The binder covers a surface of large ribosomal subunit protein bL21 made mostly of strands, with short loops alongside. Hydrophobic side chains lie next to a polar stretch containing an arginine and several glutamines.

Target sequence: MFAIVKIAGQQFRVQKDQTLFVPRVSGNAGDALEFNDVLLTNSDGKLSIGDAANAVIKAEIVGHVQGDKVIAFKMKRRKGFRKKHGHRTQYSQIKITGISGEKN

The binder is an antibody Fv with this starting sequence: VH: QVQLVQSGAEVKKPGASVKVSCKASGYTFTDYFMNWVRQAPGQGLEWMGEILLILGIAYYDEKFQGRVTMTRDTSISTAYMELSRLRSDDTAVYYCARASLADQGIIDYWGQGTTVTVSS VL: DIQMTQSPSFLSASVGDRVTITCRASQSVSYNLAWYQQKPEKAPKRLIYKISNLDSGVPSRFSGSGSGTEFTLTISSLQPEDFATYYCQQNFQYPFTFGQGTKLEIK

The predicted pose of the binder on its target:
């Protein structure tokens, strides 16, 4: 099972137990997070899209970092996502602890 | 039968762009991701990115640093990969490869490959 | 990035031999592991997905096993047509990296 979730204006493909770097989120290491802006869920080929993607992405903050070493991939539907003009970008590492919601 | 048919070989100069097409047939195009994978001569496979065909959302390997664009035209079941600012080390065979949503987005079928040669 | 390291890089074996190829991930990739076969000048072909699921039309002499960070592809009785390069790939975390490949030569 995986989902597409929007976090801080970027879309991420997420799966349980995955760790990923996202734009800096509020909180401390160990804090639980929930993300509700889910665009799509897929359960073994059963798709739910848009309003039908009624899922909650549960995560935990692993830590916070800044600088270029946290960018592992680019997600872009149109053009230009990463800003490298004159400052260090702030990121959080999060662990996906679960995807809850409608399963079919 | 599933087919992924890619556009023909290309010879390019450094600094140019190349756009490879991948036409799908024999299945429901939008039930898949389309991956792009390249292989330099005598080298292994290198994942470049994928596009979720139903939504048009693409995810790229950072090493291509804004040089790659993946798109699709669902009306003709065709995916595209464009690589700009070509360098000699971009010389490779470029594959499109579909990935089944039912198989957790794991690649299950590959196109025949498109040879791109970048030389002065 | 998750590094996928295959061993051995080269393997020479006789028809009828049992062959094992190992793939190690630098961190857990869950069940998100597949194996591909590539013959010279051809596109890769999927053999196994989700660690151990044999793809349709793949001979039963191929099998996959492992978990977490260590995975194996086994050919129980090598055939002449198994001359190829074998790749593992994880699709747990972007970028979806491949192993460097294992070239299998038949004696």
């Amino acid at each position: 099972m995986f989902a597409i979730v929007k976090i801080a204006g970027q879309q991420f493909r997420v799966q349980k137990d995955q760790t990923l770097f996202v734009p800096r989120v509020s909180g401390n290491a160990g804090d639980a997070l929930e993300f509700n802006d889910v665009l799509l869920t897929n359960s073994d080929g059963k798709l739910s899209i848009g309003d039908a993607a009624n899922a909650v992405i549960k995560a935990e903050i692993v830590g916070h970092v800044q600088g270029d070493k946290v960018i592992a991939f680019k997600m872009k539907r149109r053009k230009g996502f990463r800003k490298k003009h004159g400052h260090r970008t702030q990121y959080s590492q999060i662990k996906i602890t679960g995807i809850s919601g409608e399963k079919n | 039968q599933v087919q992924l048919v890619q556009s023909g070989a290309e010879v390019k100069k450094p600094g140019a762009s190349v756009k490879v097409s991948c036409k799908a047939s024999g299945y429901t195009f939008t039930d898949y991701f389309m991956n792009w994978v390249r292989q330099a001569p005598g080298q292994g496979l290198e994942w470049m990115g994928e596009i979720l065909l139903i939504l048009g959302i693409a995810y790229y390997d950072e090493k291509f640093q804004g040089r790659v664009t993946m798109t699709r035209d669902t009306s003709i079941s065709t995916a595209y990969m464009e690589l700009s600012r070509l360098r000699s080390d971009d010389t490779a065979v470029y594959y499109c490869a579909r990935a089944s949503l039912a198989d957790q987005g794991i690649i299950d079928y590959w196109g025949q490959g498109t040879t791109v040669t970048v030389s002065s | 990035d998750i590094q996928m390291t295959q061993s051995p890089s080269f393997l020479s074996a006789s028809v009828g031999d049992r062959v094992t190829i190992t793939c190690r991930a630098s961190q857990s990739v869950s069940y998100n592991l597949a194996w591909y076969q590539q013959k010279p000048e051809k596109a890769p072909k999927r053999l196994i997905y989700k660690i151990s699921n044999l793809d349709s039309g793949v001979p039963s002499r191929f099998s996959g096993s492992g978990s977490g960070t260590e995975f194996t592809l086994t050919i129980s009785s090598l055939q002449p047509e198994d001359f190829a390069t074998y790749y593992c790939q994880q699709n747990f975390q972007y970028p979806f990296t491949f192993g460097q490949g294992t070239k299998l030569e038949i004696k």

Binder residues are marked HC (heavy chain) or LC (light chain), and unmarked residues belong to the target. Numbering runs sequentially along each chain and follows no antibody scheme. All structures and outcomes here are computed predictions, with nothing measured in the lab.

At the start, HC F33, HC I54, HC L55 and HC L101 cover the hydrophobic patch of F2, L40, L47 and I49. Binder aromatics and HC E50 surround R13, while HC Q104, LC N32 and LC F92 meet the region around Q15.

## HC E50Y/Y59E

The HC E50Y/Y59E variant is predicted to bind far less strongly than the starting design. Before the changes, HC E50 forms a salt bridge with R13, and HC Y59 only grazes I4, Q11, F12 and R13. Afterwards the antibody cannot be placed reliably, so there are no new contacts to read. Removing the arginine's charge partner is a plausible cause, but the two changes are not separated. The start remains the working design.

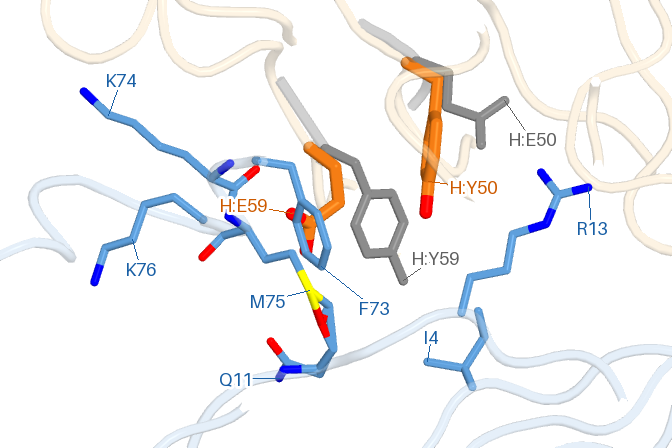
HC E50Y/Y59E is laid onto the earlier pose near I4, Q11 and R13, with old side chains gray, new ones orange and target residues blue. Dashes in these pictures mark polar contacts in a single prediction; a bond that most other predictions lack is treated as absent in the text.

## HC A102R

The modeled complex suggests that HC A102R tightens binding relative to the working design. The alanine, in CDR-H3, makes only glancing contact with the loop residues D44 and G45. Arginine rests against G45 and hydrogen bonds to its backbone, and elsewhere HC L52 gains contact with L40. Glycine leaves its backbone accessible, which may suit a long hydrogen bond donor. This variant becomes the working design.

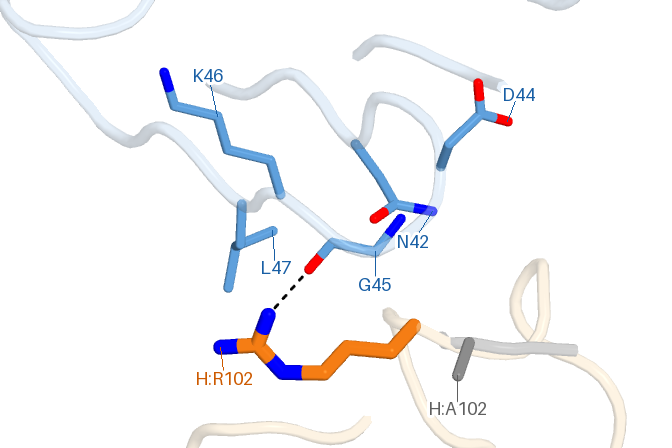
HC A102R is shown with N42, D44, G45, K46 and L47.

## HC I106P

Were the binder to take on HC I106P, the expected result would be weaker binding. Neither isoleucine nor proline holds a steady target contact at this CDR-H3 position, yet nearby HC Q104 loses its hydrogen bond to Q15. Proline restricts the backbone and lacks an amide hydrogen, so it may act by reshaping the loop. The isoleucine stays.

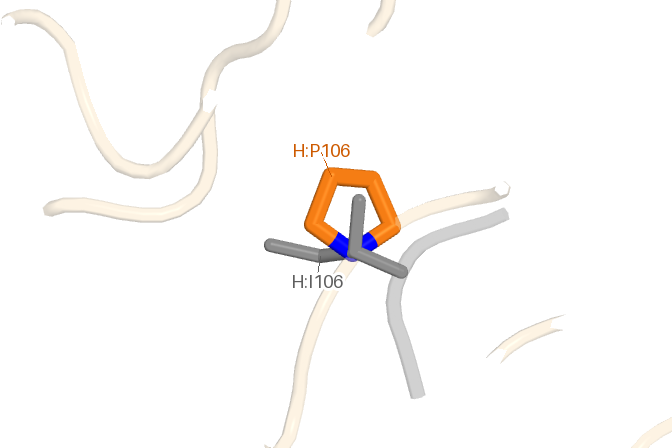
HC I106P is shown, with no target residue close enough to draw.

## HC F33N / LC F96Y

For HC F33N / LC F96Y, the computed verdict is strongly destabilizing for binding. In the working design, HC F33 lies against F2 and R13, and LC F96 also meets R13. The variant yields no trustworthy pose. Asparagine gives up a broad hydrophobic face, while tyrosine adds a hydroxyl that needs room and a partner. Either could disturb the arginine's surroundings, and neither is kept.

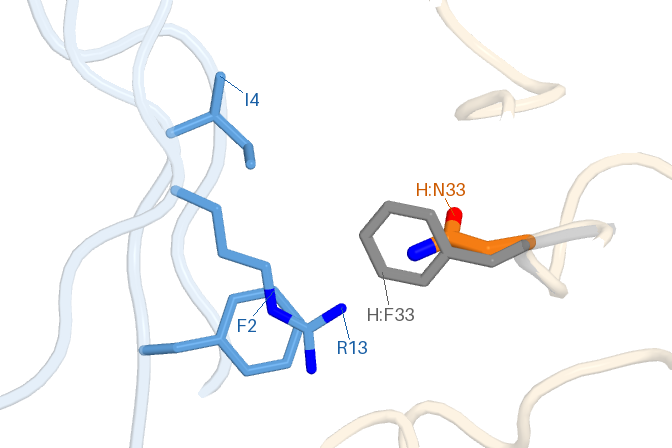
HC F33N is laid onto the earlier pose beside F2, I4 and R13.

## HC E50I

The HC E50I variant is predicted to bind much less strongly. This time the CDR-H2 glutamate is replaced alone, and again no dependable complex emerges. Isoleucine, like the earlier tyrosine, cannot form the salt bridge with R13. A reasonable inference is that an arginine enclosed by aromatic rings benefits from a nearby negative charge. The working design keeps HC E50.

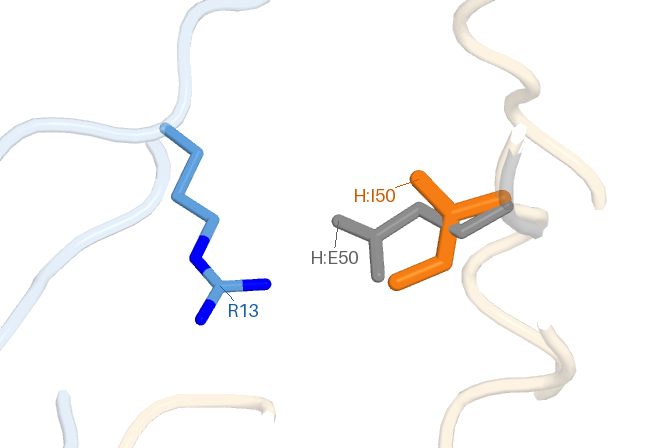
HC E50I is laid onto the earlier pose next to R13.

## HC I57T/R102A

Modeling suggests that HC I57T/R102A loosens binding. HC I57 rests against Q11, and the threonine hydrogen bonds to that residue instead. Returning to HC A102 gives up the backbone bond to G45 and leaves only faint contact with N42, D44 and G45, while HC Q104 stops packing against M1. The decline fits the undoing of the earlier gain, although the threonine's own effect is unknown. Both changes are dropped.

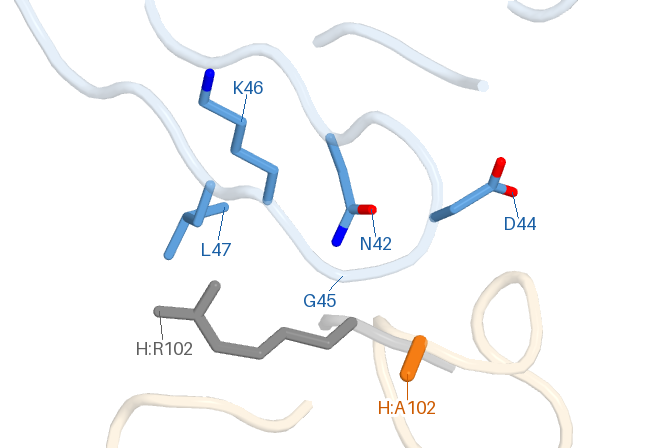
HC R102A is shown with N42, D44, G45, K46 and L47.

## HC L55G

With HC L55G, the expected result is a large loss of binding. In the working design this CDR-H2 leucine only brushes L39 and I49, yet the glycine variant cannot be positioned with confidence. Such light contacts do not explain so large an effect. Glycine may make the loop too flexible, besides removing hydrophobic surface. The leucine is retained.

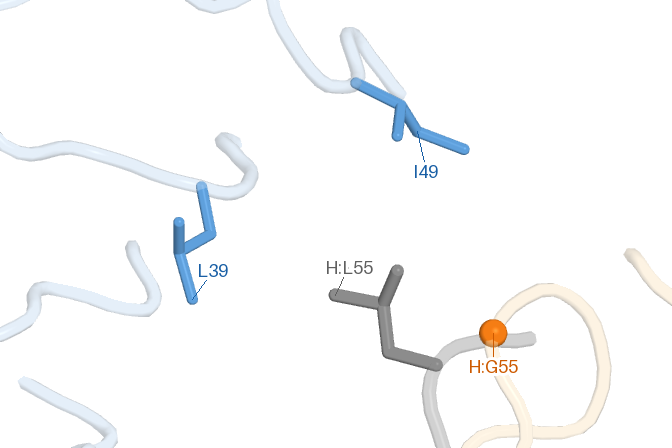
HC L55G is shown beside L39 and I49.

## HC R102L / LC N91D

The pair HC R102L / LC N91D is computed to be strongly destabilizing for binding. Leucine still lies against G45, but its side chain cannot supply the hydrogen bond. In CDR-L3, aspartate only skims R13, as the asparagine does, so the added charge earns no salt bridge. HC Q104 also loses its contact with M1 and its bond to Q15. A poorly paired carboxylate could be costly, but neither change is isolated. The variant is set aside.

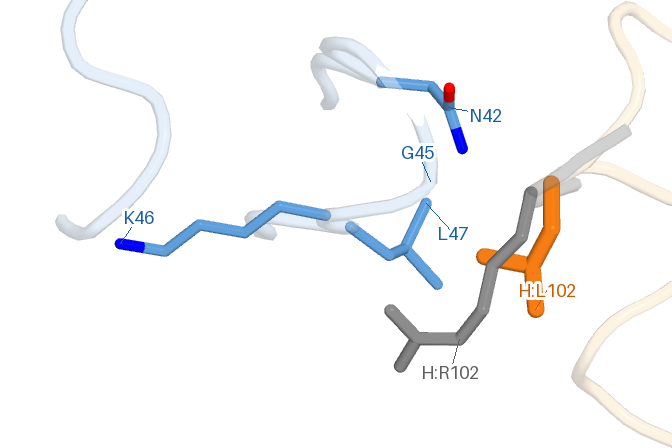
HC R102L is shown with N42, G45, K46 and L47.

## HC G56D / LC Q93N

The HC G56D / LC Q93N variant is predicted to bind more strongly. LC Q93 sits at the fringe of Q18 and T19, whereas the shorter asparagine hydrogen bonds to Q18. HC position 56 has no steady target contact before or after, and HC Q104 loses its packing against M1. The new bond is the visible gain, but the aspartate could act through the shape of CDR-H2, so the credit stays with the pair. Both enter the working design.

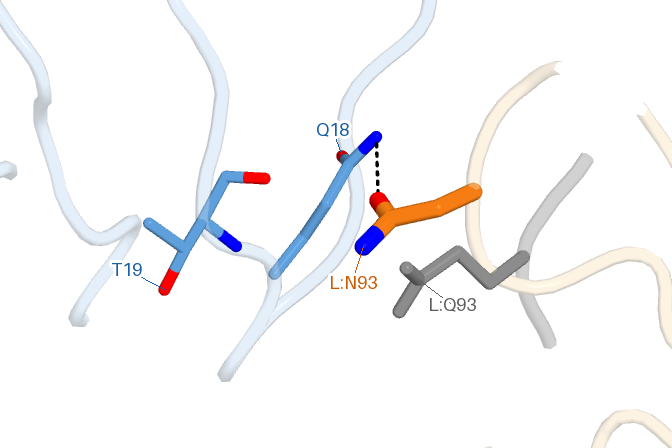
LC Q93N is shown beside Q18 and T19.

## HC L52V

The modeled complex suggests that HC L52V tightens binding. Leucine at this CDR-H2 position touches I4 and L40. Valine keeps only I4, and the pose shifts. HC F33 now reaches L40, HC I54 reaches L47, and HC Y59 hydrogen bonds to the backbone of Q11.

In exchange, R13 loses its contact with HC F33 and its salt bridge with HC E50, and HC R102 loses its bond to G45. The smaller side chain may let its neighbors settle more closely onto the hydrophobic patch, outweighing contacts that looked important in the previous pose. The change is carried forward.

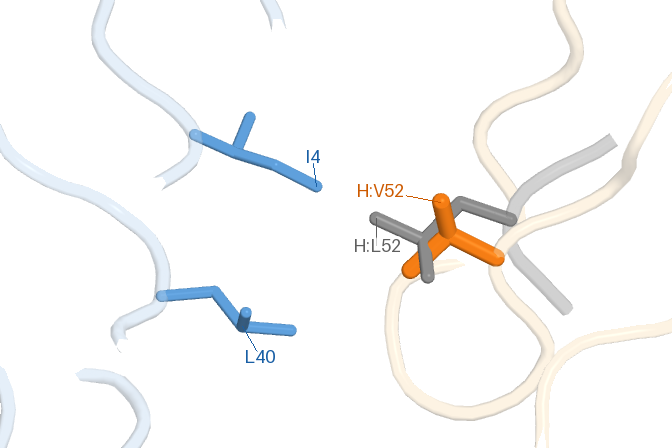
HC L52V is shown with I4 and L40.

## HC R102S

Were the binder to take on HC R102S, predicted binding would stay about the same. In the shifted pose the arginine leans on D44, while serine only grazes D44 and G45. The bond to G45 is already gone, which may explain why a small residue now costs little. The working design keeps the arginine.

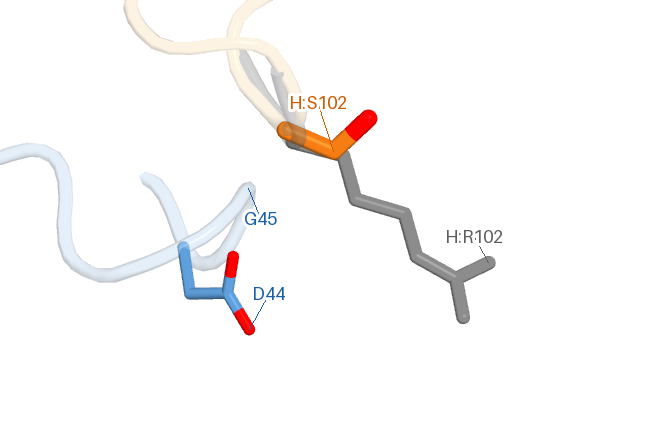
HC R102S is shown beside D44 and G45.

## HC I54T / LC F92L

For HC I54T / LC F92L, the computed verdict is destabilizing for binding. HC I54 spans L47 and I49, but the smaller, more polar threonine reaches only I49. LC L92 still touches Q15 and Q18 but lacks the backbone hydrogen bond that LC F92 makes to Q18. LC N93 gains a bond to the backbone of T19 while losing its packing against Q18, and HC Y59 loses its bond to Q11. Either change could be responsible, and neither is adopted.

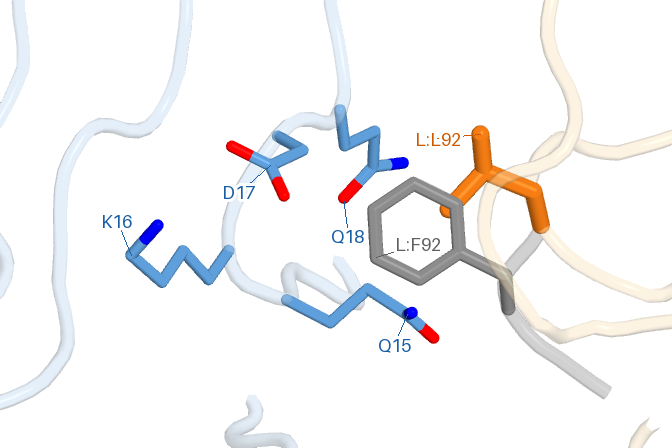
LC F92L is shown with Q15, K16, D17 and Q18.

## LC N93Q

The LC N93Q variant is predicted to bind about as strongly as the working design. The restored glutamine rests against Q18 without the asparagine's hydrogen bond, so that bond seems to add little in this pose. HC G56D may therefore have contributed to the earlier joint gain, though the intervening shift prevents a firm conclusion. LC N93 stays.

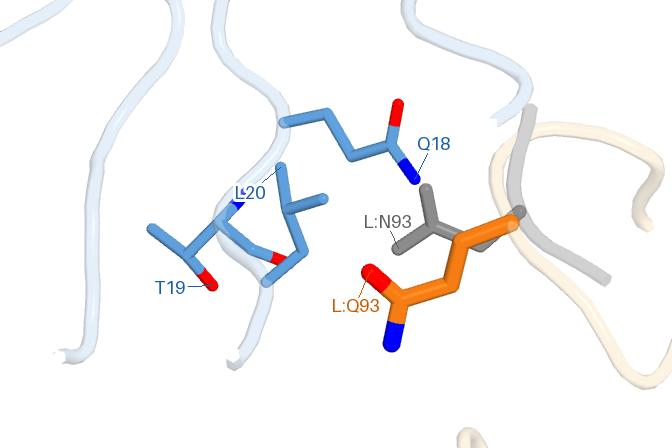
LC N93Q is shown beside Q18 and T19.

## HC Q104Y

Modeling suggests that HC Q104Y loosens binding. This CDR-H3 glutamine lies against M1 and hydrogen bonds to both Q15 and the M1 backbone, while its own backbone bonds to R13. Tyrosine keeps the R13 bond and finds a new one to D44, but gives up M1 and Q15. HC I54 also loses L47, and HC R102 loses D44. The rigid ring appears to fit less well than the flexible amide, and the change is not kept.

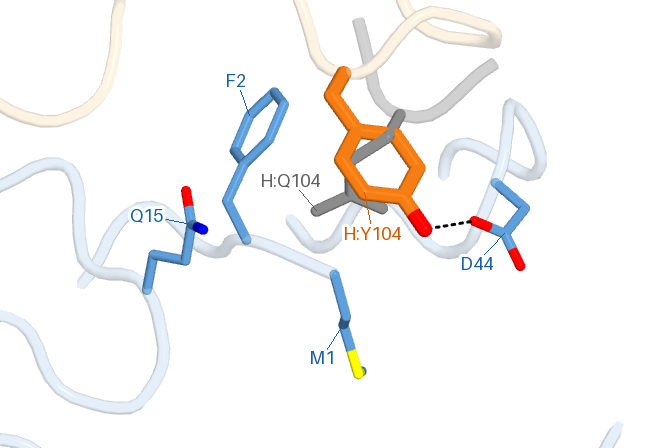
HC Q104Y is shown with M1, F2, Q15 and D44.

## HC Q104I

With HC Q104I, the expected result is weaker binding. Of the glutamine's contacts, only the backbone bond to R13 survives, and HC Y59 loses its bond to Q11. Isoleucine and tyrosine differ in size and polarity, yet both lose M1 and Q15, which suggests that the site favors an amide able to donate and accept hydrogen bonds. The glutamine remains.

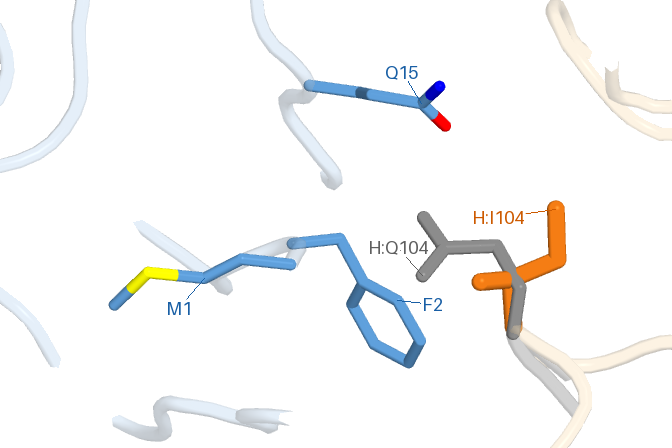
HC Q104I is shown with M1, F2 and Q15.

## What this surface favors

The best design overall carries HC L52V/G56D/A102R and LC Q93N. Its interface is modeled with confidence, and its predicted binding is far better than that of the start.

Final sequence: VH: QVQLVQSGAEVKKPGASVKVSCKASGYTFTDYFMNWVRQAPGQGLEWMGEIVLILDIAYYDEKFQGRVTMTRDTSISTAYMELSRLRSDDTAVYYCARASLRDQGIIDYWGQGTTVTVSS VL: DIQMTQSPSFLSASVGDRVTITCRASQSVSYNLAWYQQKPEKAPKRLIYKISNLDSGVPSRFSGSGSGTEFTLTISSLQPEDFATYYCQQNFNYPFTFGQGTKLEIK

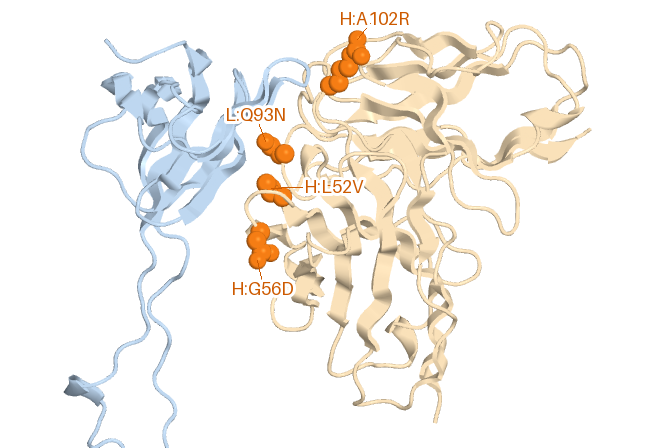
The whole final complex is shown with the target pale blue, the binder pale orange and the side chains that differ from the start as orange spheres.

The predictions favor hydrophobic cover over F2, I4, L39, L40, L47 and I49, supplied by HC F33, HC V52, HC I54, HC L55 and HC L101. Fit seems to matter more than bulk, since valine outperforms leucine at HC position 52. Beside this patch, HC I57 and HC Y59 hold Q11.

Around R13, they favor keeping the aromatics LC Y94 and LC F96. HC E50 is also the safer choice, although its salt bridge is absent from the final pose and its replacements all precede the shift. The polar surface calls for glutamine at HC position 104 to link M1 and Q15, with LC N32 and LC F92 engaging the Q15 to Q18 stretch. In the final pose, HC position 102 accepts arginine or serine, and LC position 93 accepts asparagine or glutamine.

The single changes that the predictions disfavor are isoleucine in place of HC E50, glycine in place of HC L55, proline in place of HC I106, and tyrosine or isoleucine in place of HC Q104. Polar replacements for HC F33 or HC I54, an acid at LC position 91, and the changes LC F92L and LC F96Y also warrant caution, though that evidence comes only from paired changes.